# Minibinder design against a Planctomycetota acyl-CoA thioesterase

The target is an acyl-CoA thioesterase from Planctomycetota, or possibly one domain of it.

Target sequence: MPAIFLFPHAVADDEIDELGHVSNLAYLKWMQEAAVAHSTAQGWPLERYLHTGGGWVARSHWIEYLRPAFVDEQIVVQTWVANFKKITSLRKYRILRPADRTVLAVARTDWAYIGLKNRVPRRIPPELAESFEVVPEEREPGDDDFPDGLA

The starting design is a 68-residue minibinder: MKRPVIVLFFVFDPDNPIDRKELEKFIEDAKKEAEKKGYDIEIEIQPYKDPFFGDLSLVTVDLLKEED

Here is the predicted structure of the unmutated complex.
Amino acid sequence: MPAIFLFPHAVADDEIDELGHVSNLAYLKWMQEAAVAHSTAQGWPLERYLHTGGGWVARSHWIEYLRPAFVDEQIVVQTWVANFKKITSLRKYRILRPADRTVLAVARTDWAYIGLKNRVPRRIPPELAESFEVVPEEREPGDDDFPDGLA
Amino acid sequence: MKRPVIVLFFVFDPDNPIDRKELEKFIEDAKKEAEKKGYDIEIEIQPYKDPFFGDLSLVTVDLLKEED
């Protein structure tokens, strides 16, 4: 599986706020769904986390909104793991609209690995970290990089 | 008129003292970023459902820029 994961999504009516734009929380939801889908694709579905007794909590997100998105538009969450530390992992995102080759937003999430029962930070199991290819900053997608095969 | 240009989110368990201490640092850092960039800051808290941990809290921090 490629280190950069693609999560396609059609903007739904219930993702529009009272101002007529996609809500900030909708972007957050897409980011979380993409992260879960990437983890599942790398062999870490919910069931495996439950078996190990540890899991990820999203501690914080940073989202910079560049262009608005509207109902019925097709978007892609492009996401990758930027690092693993002892108990944390940084995930980065580019949220794309392929039809006009627009970057709608750029984002990152700081994930913390914690015990599911006691909610205390745990060291990330080596097998979990080894299941993902880390994409360092020098290999990240550039401004003109759009994934082929989505149009 | 002011618009958000950067939004930060922090997820925490309000019953966990470690999470509350981390929230304080997160807010302090967000305020420093807003001051550095000359943005206004607005903060709100709301319930948040986590796929692993259930009911948590979400802090949203909007960094706002004056529109010309």

The site on the target comprises the strand from G55 to Y65, the helix residues N24, L25, L28, Q32, L46, Y49 and L50, and a stretch of strand and loop bearing I114, G115, L116 and R119. All structures and binding outcomes described here come from computation, not measurement. Each variant is made from the best design so far, called the parent, and compared with it. Substitutions are always in the binder.

Variant 1. Y48E puts an acid in place of a tyrosine on strand 2 of the starting design, which has no reliable placement on the target. The modelled interface is essentially unchanged. The variant cannot be placed reliably either, so there are no contacts to interpret, and the starting design remains the parent.

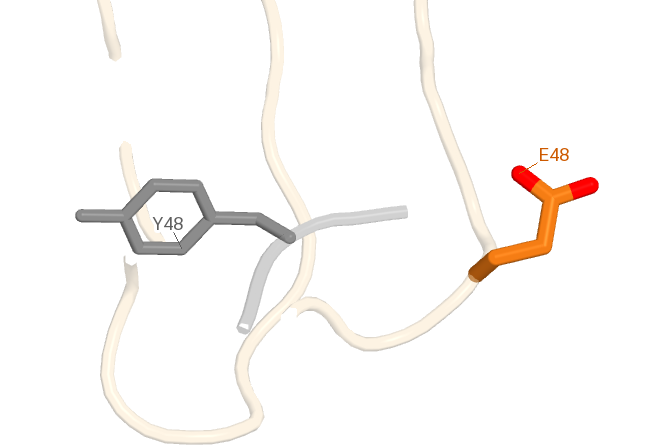
Y48E, with the old binder laid onto the new pose; close-ups show the old side chain in gray, the new in orange and target residues in blue, though none is near enough here. The close-ups each come from a single predicted structure, whose polar contacts are dashed; the text counts only contacts that most of the models share.

Variant 2. V7S exchanges a branched hydrophobic residue on strand 1, with no assignable contacts, for a small polar one. The modelled interface improves greatly, and this variant becomes the parent. The binder now takes a defined position, in which S7 pairs its backbone with target I63 and both hydrogen-bonds to and rests against target Y65. A small hydroxyl-bearing side chain probably lets strand 1 settle alongside the target strand.

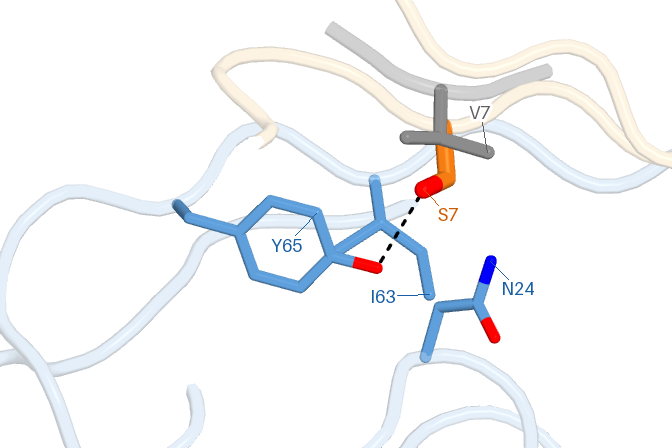
V7S with target N24, I63 and Y65.

Variant 3. S57G removes a strand 3 side chain that has no lasting contact with the target. Little changes in the modelled interface, and the parent stays. Glycine does not engage the target either.

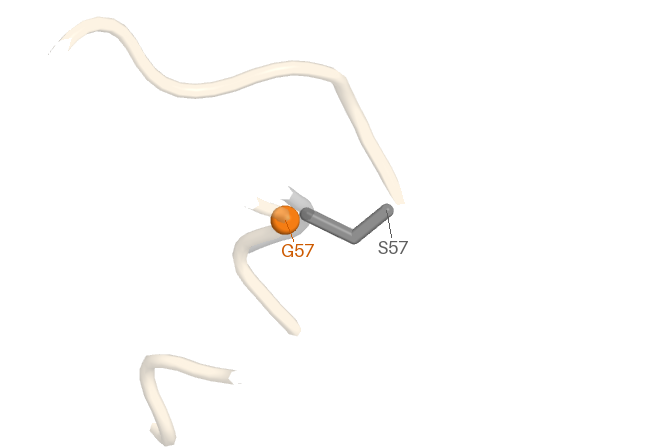
S57G, with no target residue near enough to draw.

Variant 4. L63Y places an aromatic ring on strand 3, where the leucine has no consistent target partner. The modelled interface holds level, so the substitution is not kept. The tyrosine likewise finds no partner.

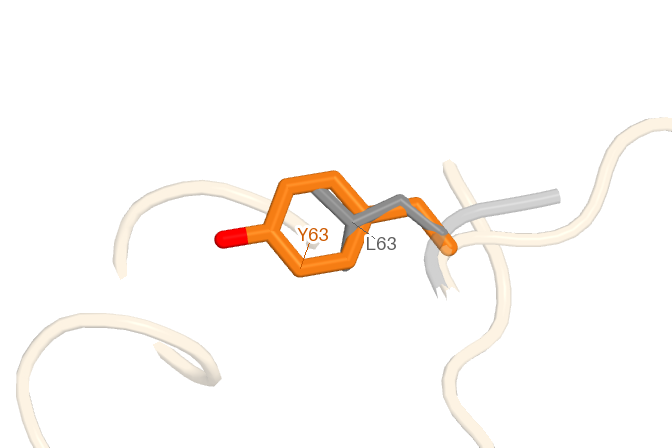
L63Y, with no target residue in range.

Variant 5. D19T removes a negative charge from helix 1, at a residue making no persistent target contact. This leaves the modelled interface much as it was, and the parent stands. Threonine adds no contact, and the charge seems to matter little.

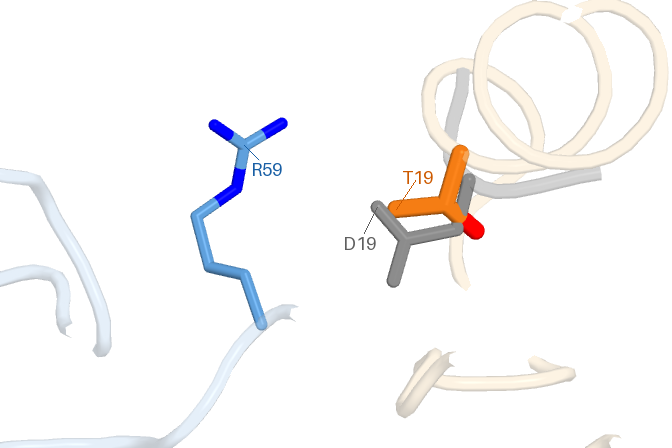
D19T with target R59.

Variant 6. R3Y, S7M and V11Q all alter strand 1. In the parent, R3 has no regular partner, S7 bonds to target I63 and Y65, and V11 shares a backbone hydrogen bond with target R59. The modelled interface deteriorates sharply, and the set is dropped. The binder no longer has a reliable placement. Methionine may be too large for position 7 and lacks the hydroxyl, but the other substitutions could contribute.

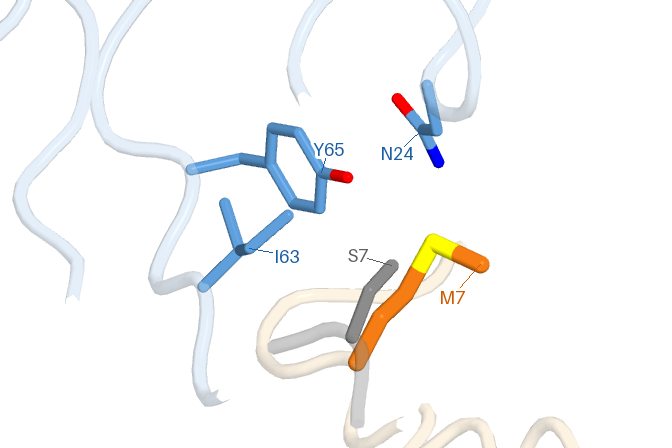
S7M with target N24, I63 and Y65.

Variant 7. Y48Q replaces the strand 2 tyrosine, which now grazes target Q32. The modelled interface improves, making this the parent. Glutamine only grazes Q32 as well, so the contacts do not explain the gain. The earlier Y48E offers no fair comparison, since it was made before the binder had a defined position.

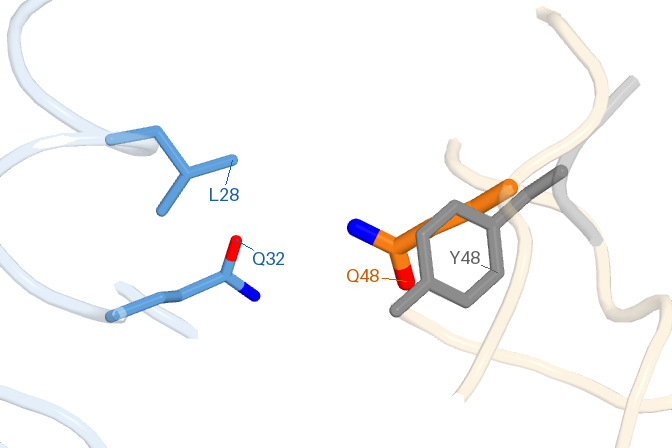
Y48Q with target L28 and Q32.

Variant 8. S57G is made in the new parent, whose serine still lacks a stable target contact. Again the modelled interface is about the same, and serine stays. Glycine makes no contact, which suggests that this side chain contributes little to predicted binding.

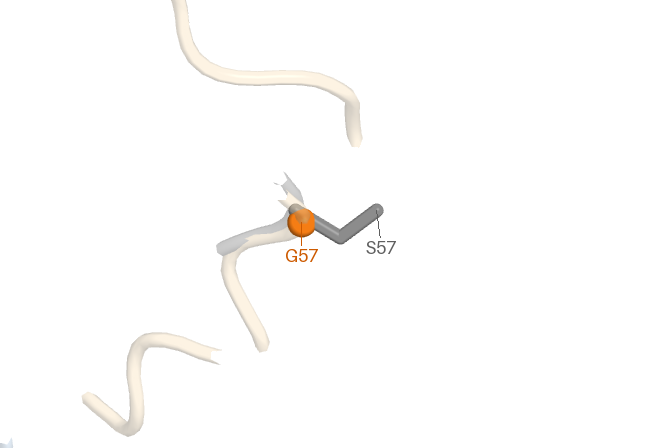
S57G, with no target residue close enough to show.

Variant 9. T60I puts a larger hydrophobic residue on strand 3, where threonine brushes target N24 and L25. The modelled interface neither improves nor deteriorates appreciably, and the parent is retained. Isoleucine does pack against L25, but that added hydrophobic contact apparently brings no net benefit.

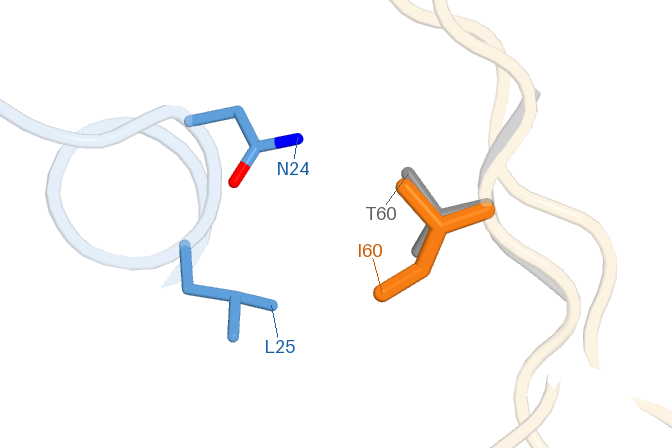
T60I with target N24 and L25.

Variant 10. S7A removes just the hydroxyl from the strand 1 serine that bonds to target I63 and Y65. A large deterioration of the modelled interface follows, so serine is kept. Alanine preserves the backbone bond to I63 and the packing against Y65, but the hydrogen bond to Y65 disappears, as does binder P4's contact with that residue. Small size alone therefore seems insufficient, and the hydroxyl probably anchors this end of the strand.

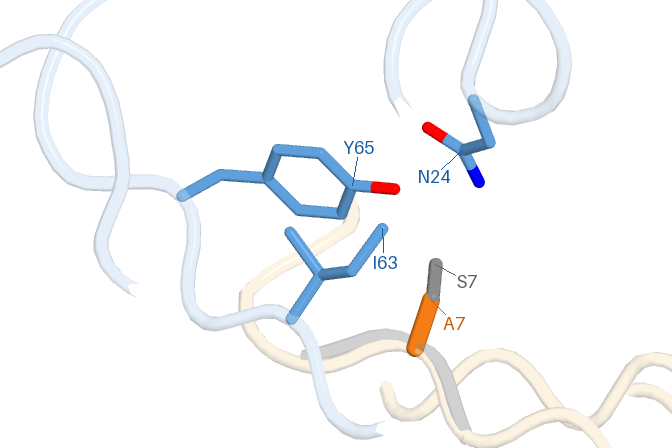
S7A with target N24, I63 and Y65.

Variant 11. P14K in a loop, I18E in helix 1 and L63Y in strand 3 change residues that have no sustained contact with the target. Together they improve the modelled interface, and all three are carried forward. None of the new residues engages the target, although binder Q46 now lies against target L25. The effect is presumably indirect and cannot be assigned to one substitution; L63Y alone was neutral in an earlier parent.

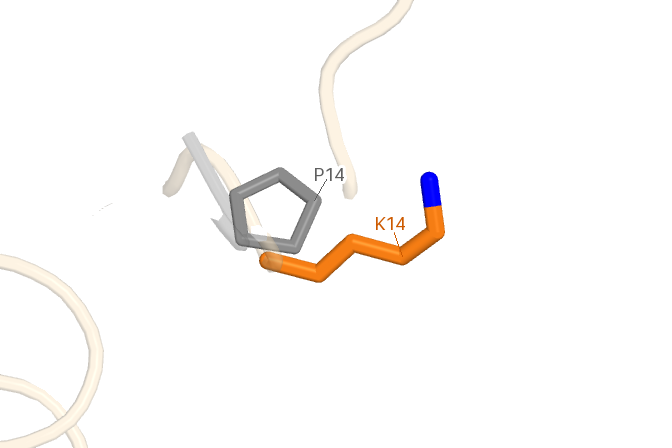
P14K, with no target residue within drawing distance.

Variant 12. I6F enlarges a strand 1 residue that rests on target W62 and E64. The modelled interface deteriorates severely, and isoleucine stays. Phenylalanine touches the same residues, and binder D13 even gains a salt bridge to target R119, so the contacts do not account for the loss. The rigid ring may fit less well beside the tryptophan and disturb the strand pairing.

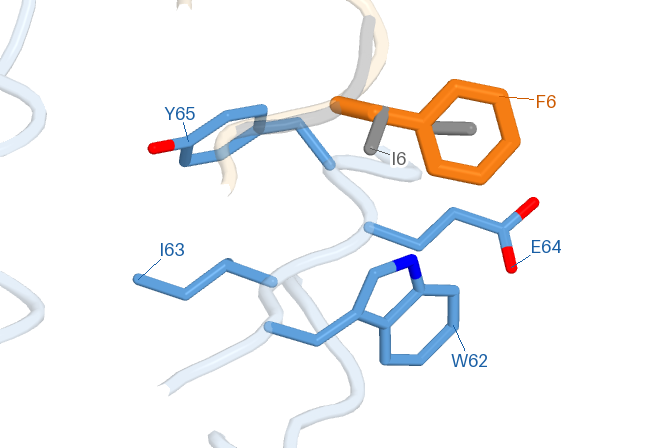
I6F with target W62, I63, E64 and Y65.

Variant 13. I45V trims a strand 2 side chain with no steady partner on the target. There is no real change in the modelled interface, and the parent stands. Valine also stays out of contact, and the binder seems to tolerate this conservative exchange.

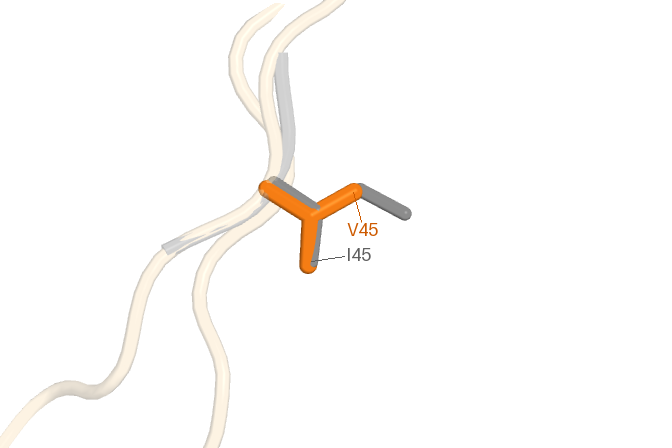
I45V, with no target residue nearby to draw.

Variant 14. V5E, S7A and L8G fall on strand 1, where V5 pairs its backbone with target Y65, S7 bonds to target I63 and Y65, and L8 leans on target W62. The modelled interface deteriorates greatly, and none is kept. No dependable placement remains. S7A was already very damaging alone; the new charge and the flexible glycine may further unsettle the strand, though their effects are not isolated.

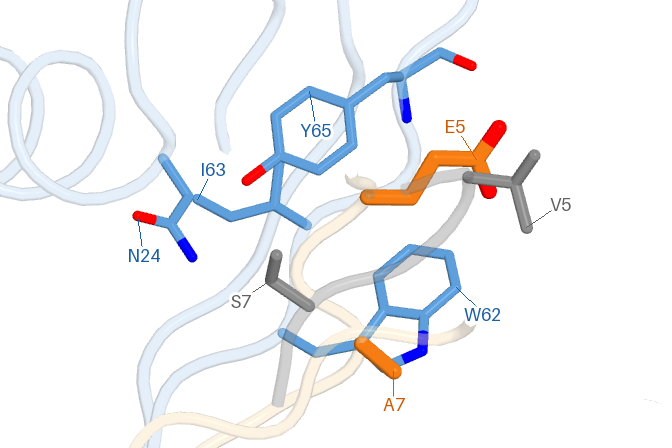
S7A and V5E, with the variant laid onto the earlier design's pose, beside target N24, W62, I63 and Y65.

Variant 15. L8F puts an aromatic ring in place of the strand 1 leucine lying against target W62. The result is a steep deterioration of the modelled interface, so leucine remains. Phenylalanine still contacts W62, leaving no lost partner to explain the result. As at position 6, an aliphatic side chain may suit this surface better than a bulkier ring.

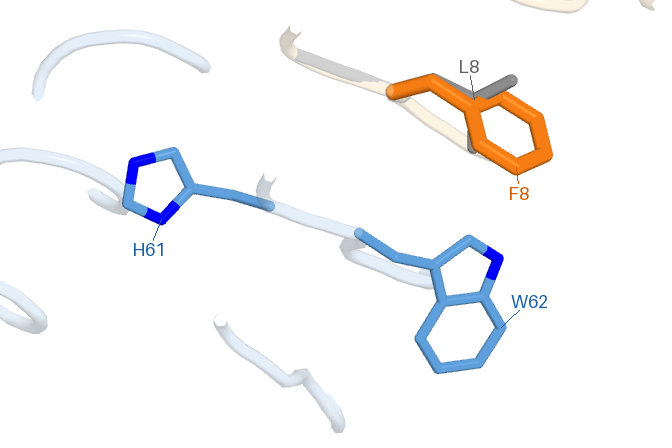
L8F with target H61 and W62.

Variant 16. F9Y, D19L and L58K are made together. On strand 1, F9 sits against target N24, L28, H61 and I63 and pairs its backbone with H61. D19 in helix 1 now skims target R59, while L58 on strand 3 rests on target L28. The modelled interface deteriorates heavily, and the parent is retained. Y9 keeps the backbone bond, trades N24 for target L25 and hydrogen-bonds to target Y65. L19 has no lasting contact, and K58 only brushes L25 and L28. Binder Q46 loses L25 and binder D62 loses its hydrogen bond to N24, while binder D13 gains a salt bridge to target R119. Added polarity beside the target's leucines is a plausible cause, but no single substitution can be blamed.

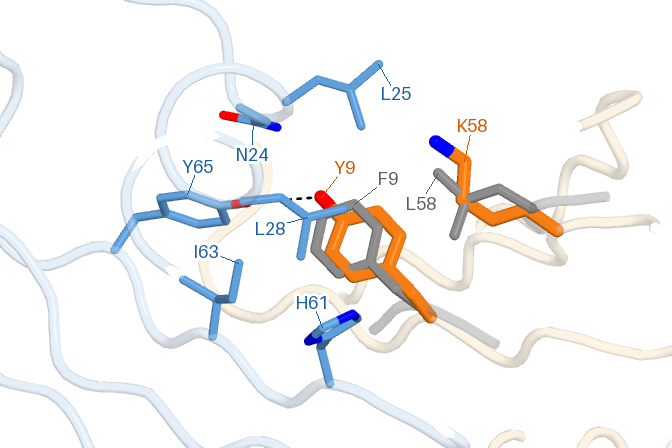
F9Y and L58K with target N24, L25, L28, H61, I63 and Y65.

Variant 17. P4V and V11L on strand 1 accompany E22K in helix 1. In the parent, P4 touches target Y65, V11 packs against target A58 and R59 with a backbone bond to the latter, and E22 forms a salt bridge with R59. The modelled interface deteriorates, and the set is not adopted. V4 still touches Y65, while L11 keeps the backbone bond but loses the packing. K22 puts a positive charge close to R59. Repulsion and lost packing may both contribute.

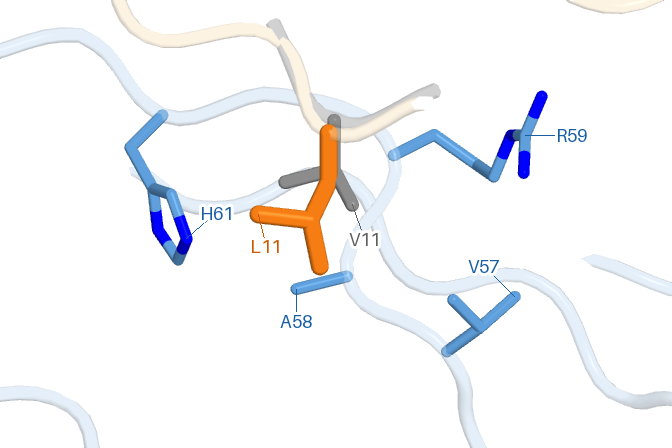
V11L with target V57, A58, R59 and H61.

Variant 18. R20I swaps a helix 1 arginine, which has no consistent target contact, for a hydrophobic residue. The modelled interface stays about level, and arginine is kept. Isoleucine finds no partner either, as expected for a position outside the interface.

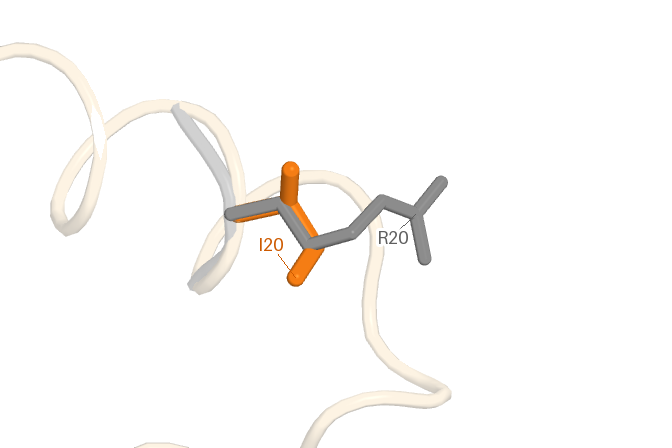
R20I, with no target residue close enough to appear.

## The resulting design

The best design is variant 11, which carries V7S, P14K, I18E, Y48Q and L63Y. Its modelled interface is greatly improved over the start and is predicted with confidence.

Final sequence: MKRPVISLFFVFDKDNPEDRKELEKFIEDAKKEAEKKGYDIEIEIQPQKDPFFGDLSLVTVDYLKEED

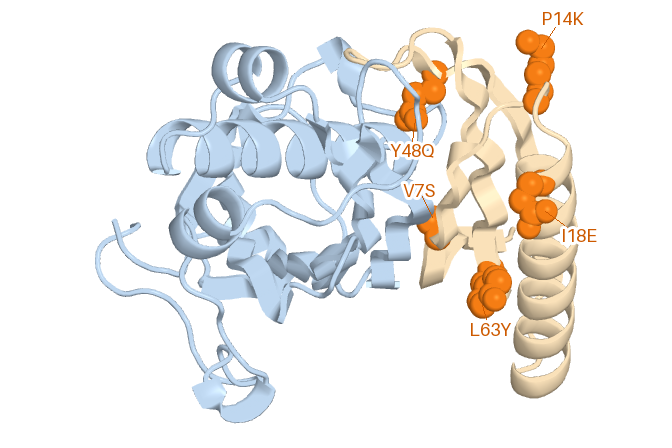
The whole final complex, with the target in pale blue, the binder in pale orange and side chains that differ from the start as orange spheres.

## What the target wants from a binder

The predictions favor a binder strand that pairs with the target strand, joining the backbones of binder V5, S7, F9 and V11 to target Y65, I63, H61 and R59. The clearest side-chain preference is for serine at position 7, which hydrogen-bonds to Y65 and far outperforms valine or alanine. Beside target W62, they favor aliphatic I6 and L8 over phenylalanine.

Combined substitutions suggest, less firmly, keeping hydrophobic F9 and L58 against target L28, and compact V11 and acidic E22 beside target R59. Binder Q48 is favored over tyrosine for reasons the contacts leave unclear.

Other contacts are modelled but never varied. In a binder loop, F52 lies against target L46, Y49, L50, G55 and L116, and F53 against target V57, I114, L116 and R119, which suggests that this patch suits large hydrophobic residues. Binder Q46 meets target L25, and binder D62 hydrogen-bonds to target N24.

The predictions argue against losing the hydroxyl at position 7 or placing bulky rings at 6 and 8, and more tentatively against positive charge at 22 or 58. They also show that an added contact need not improve predicted binding.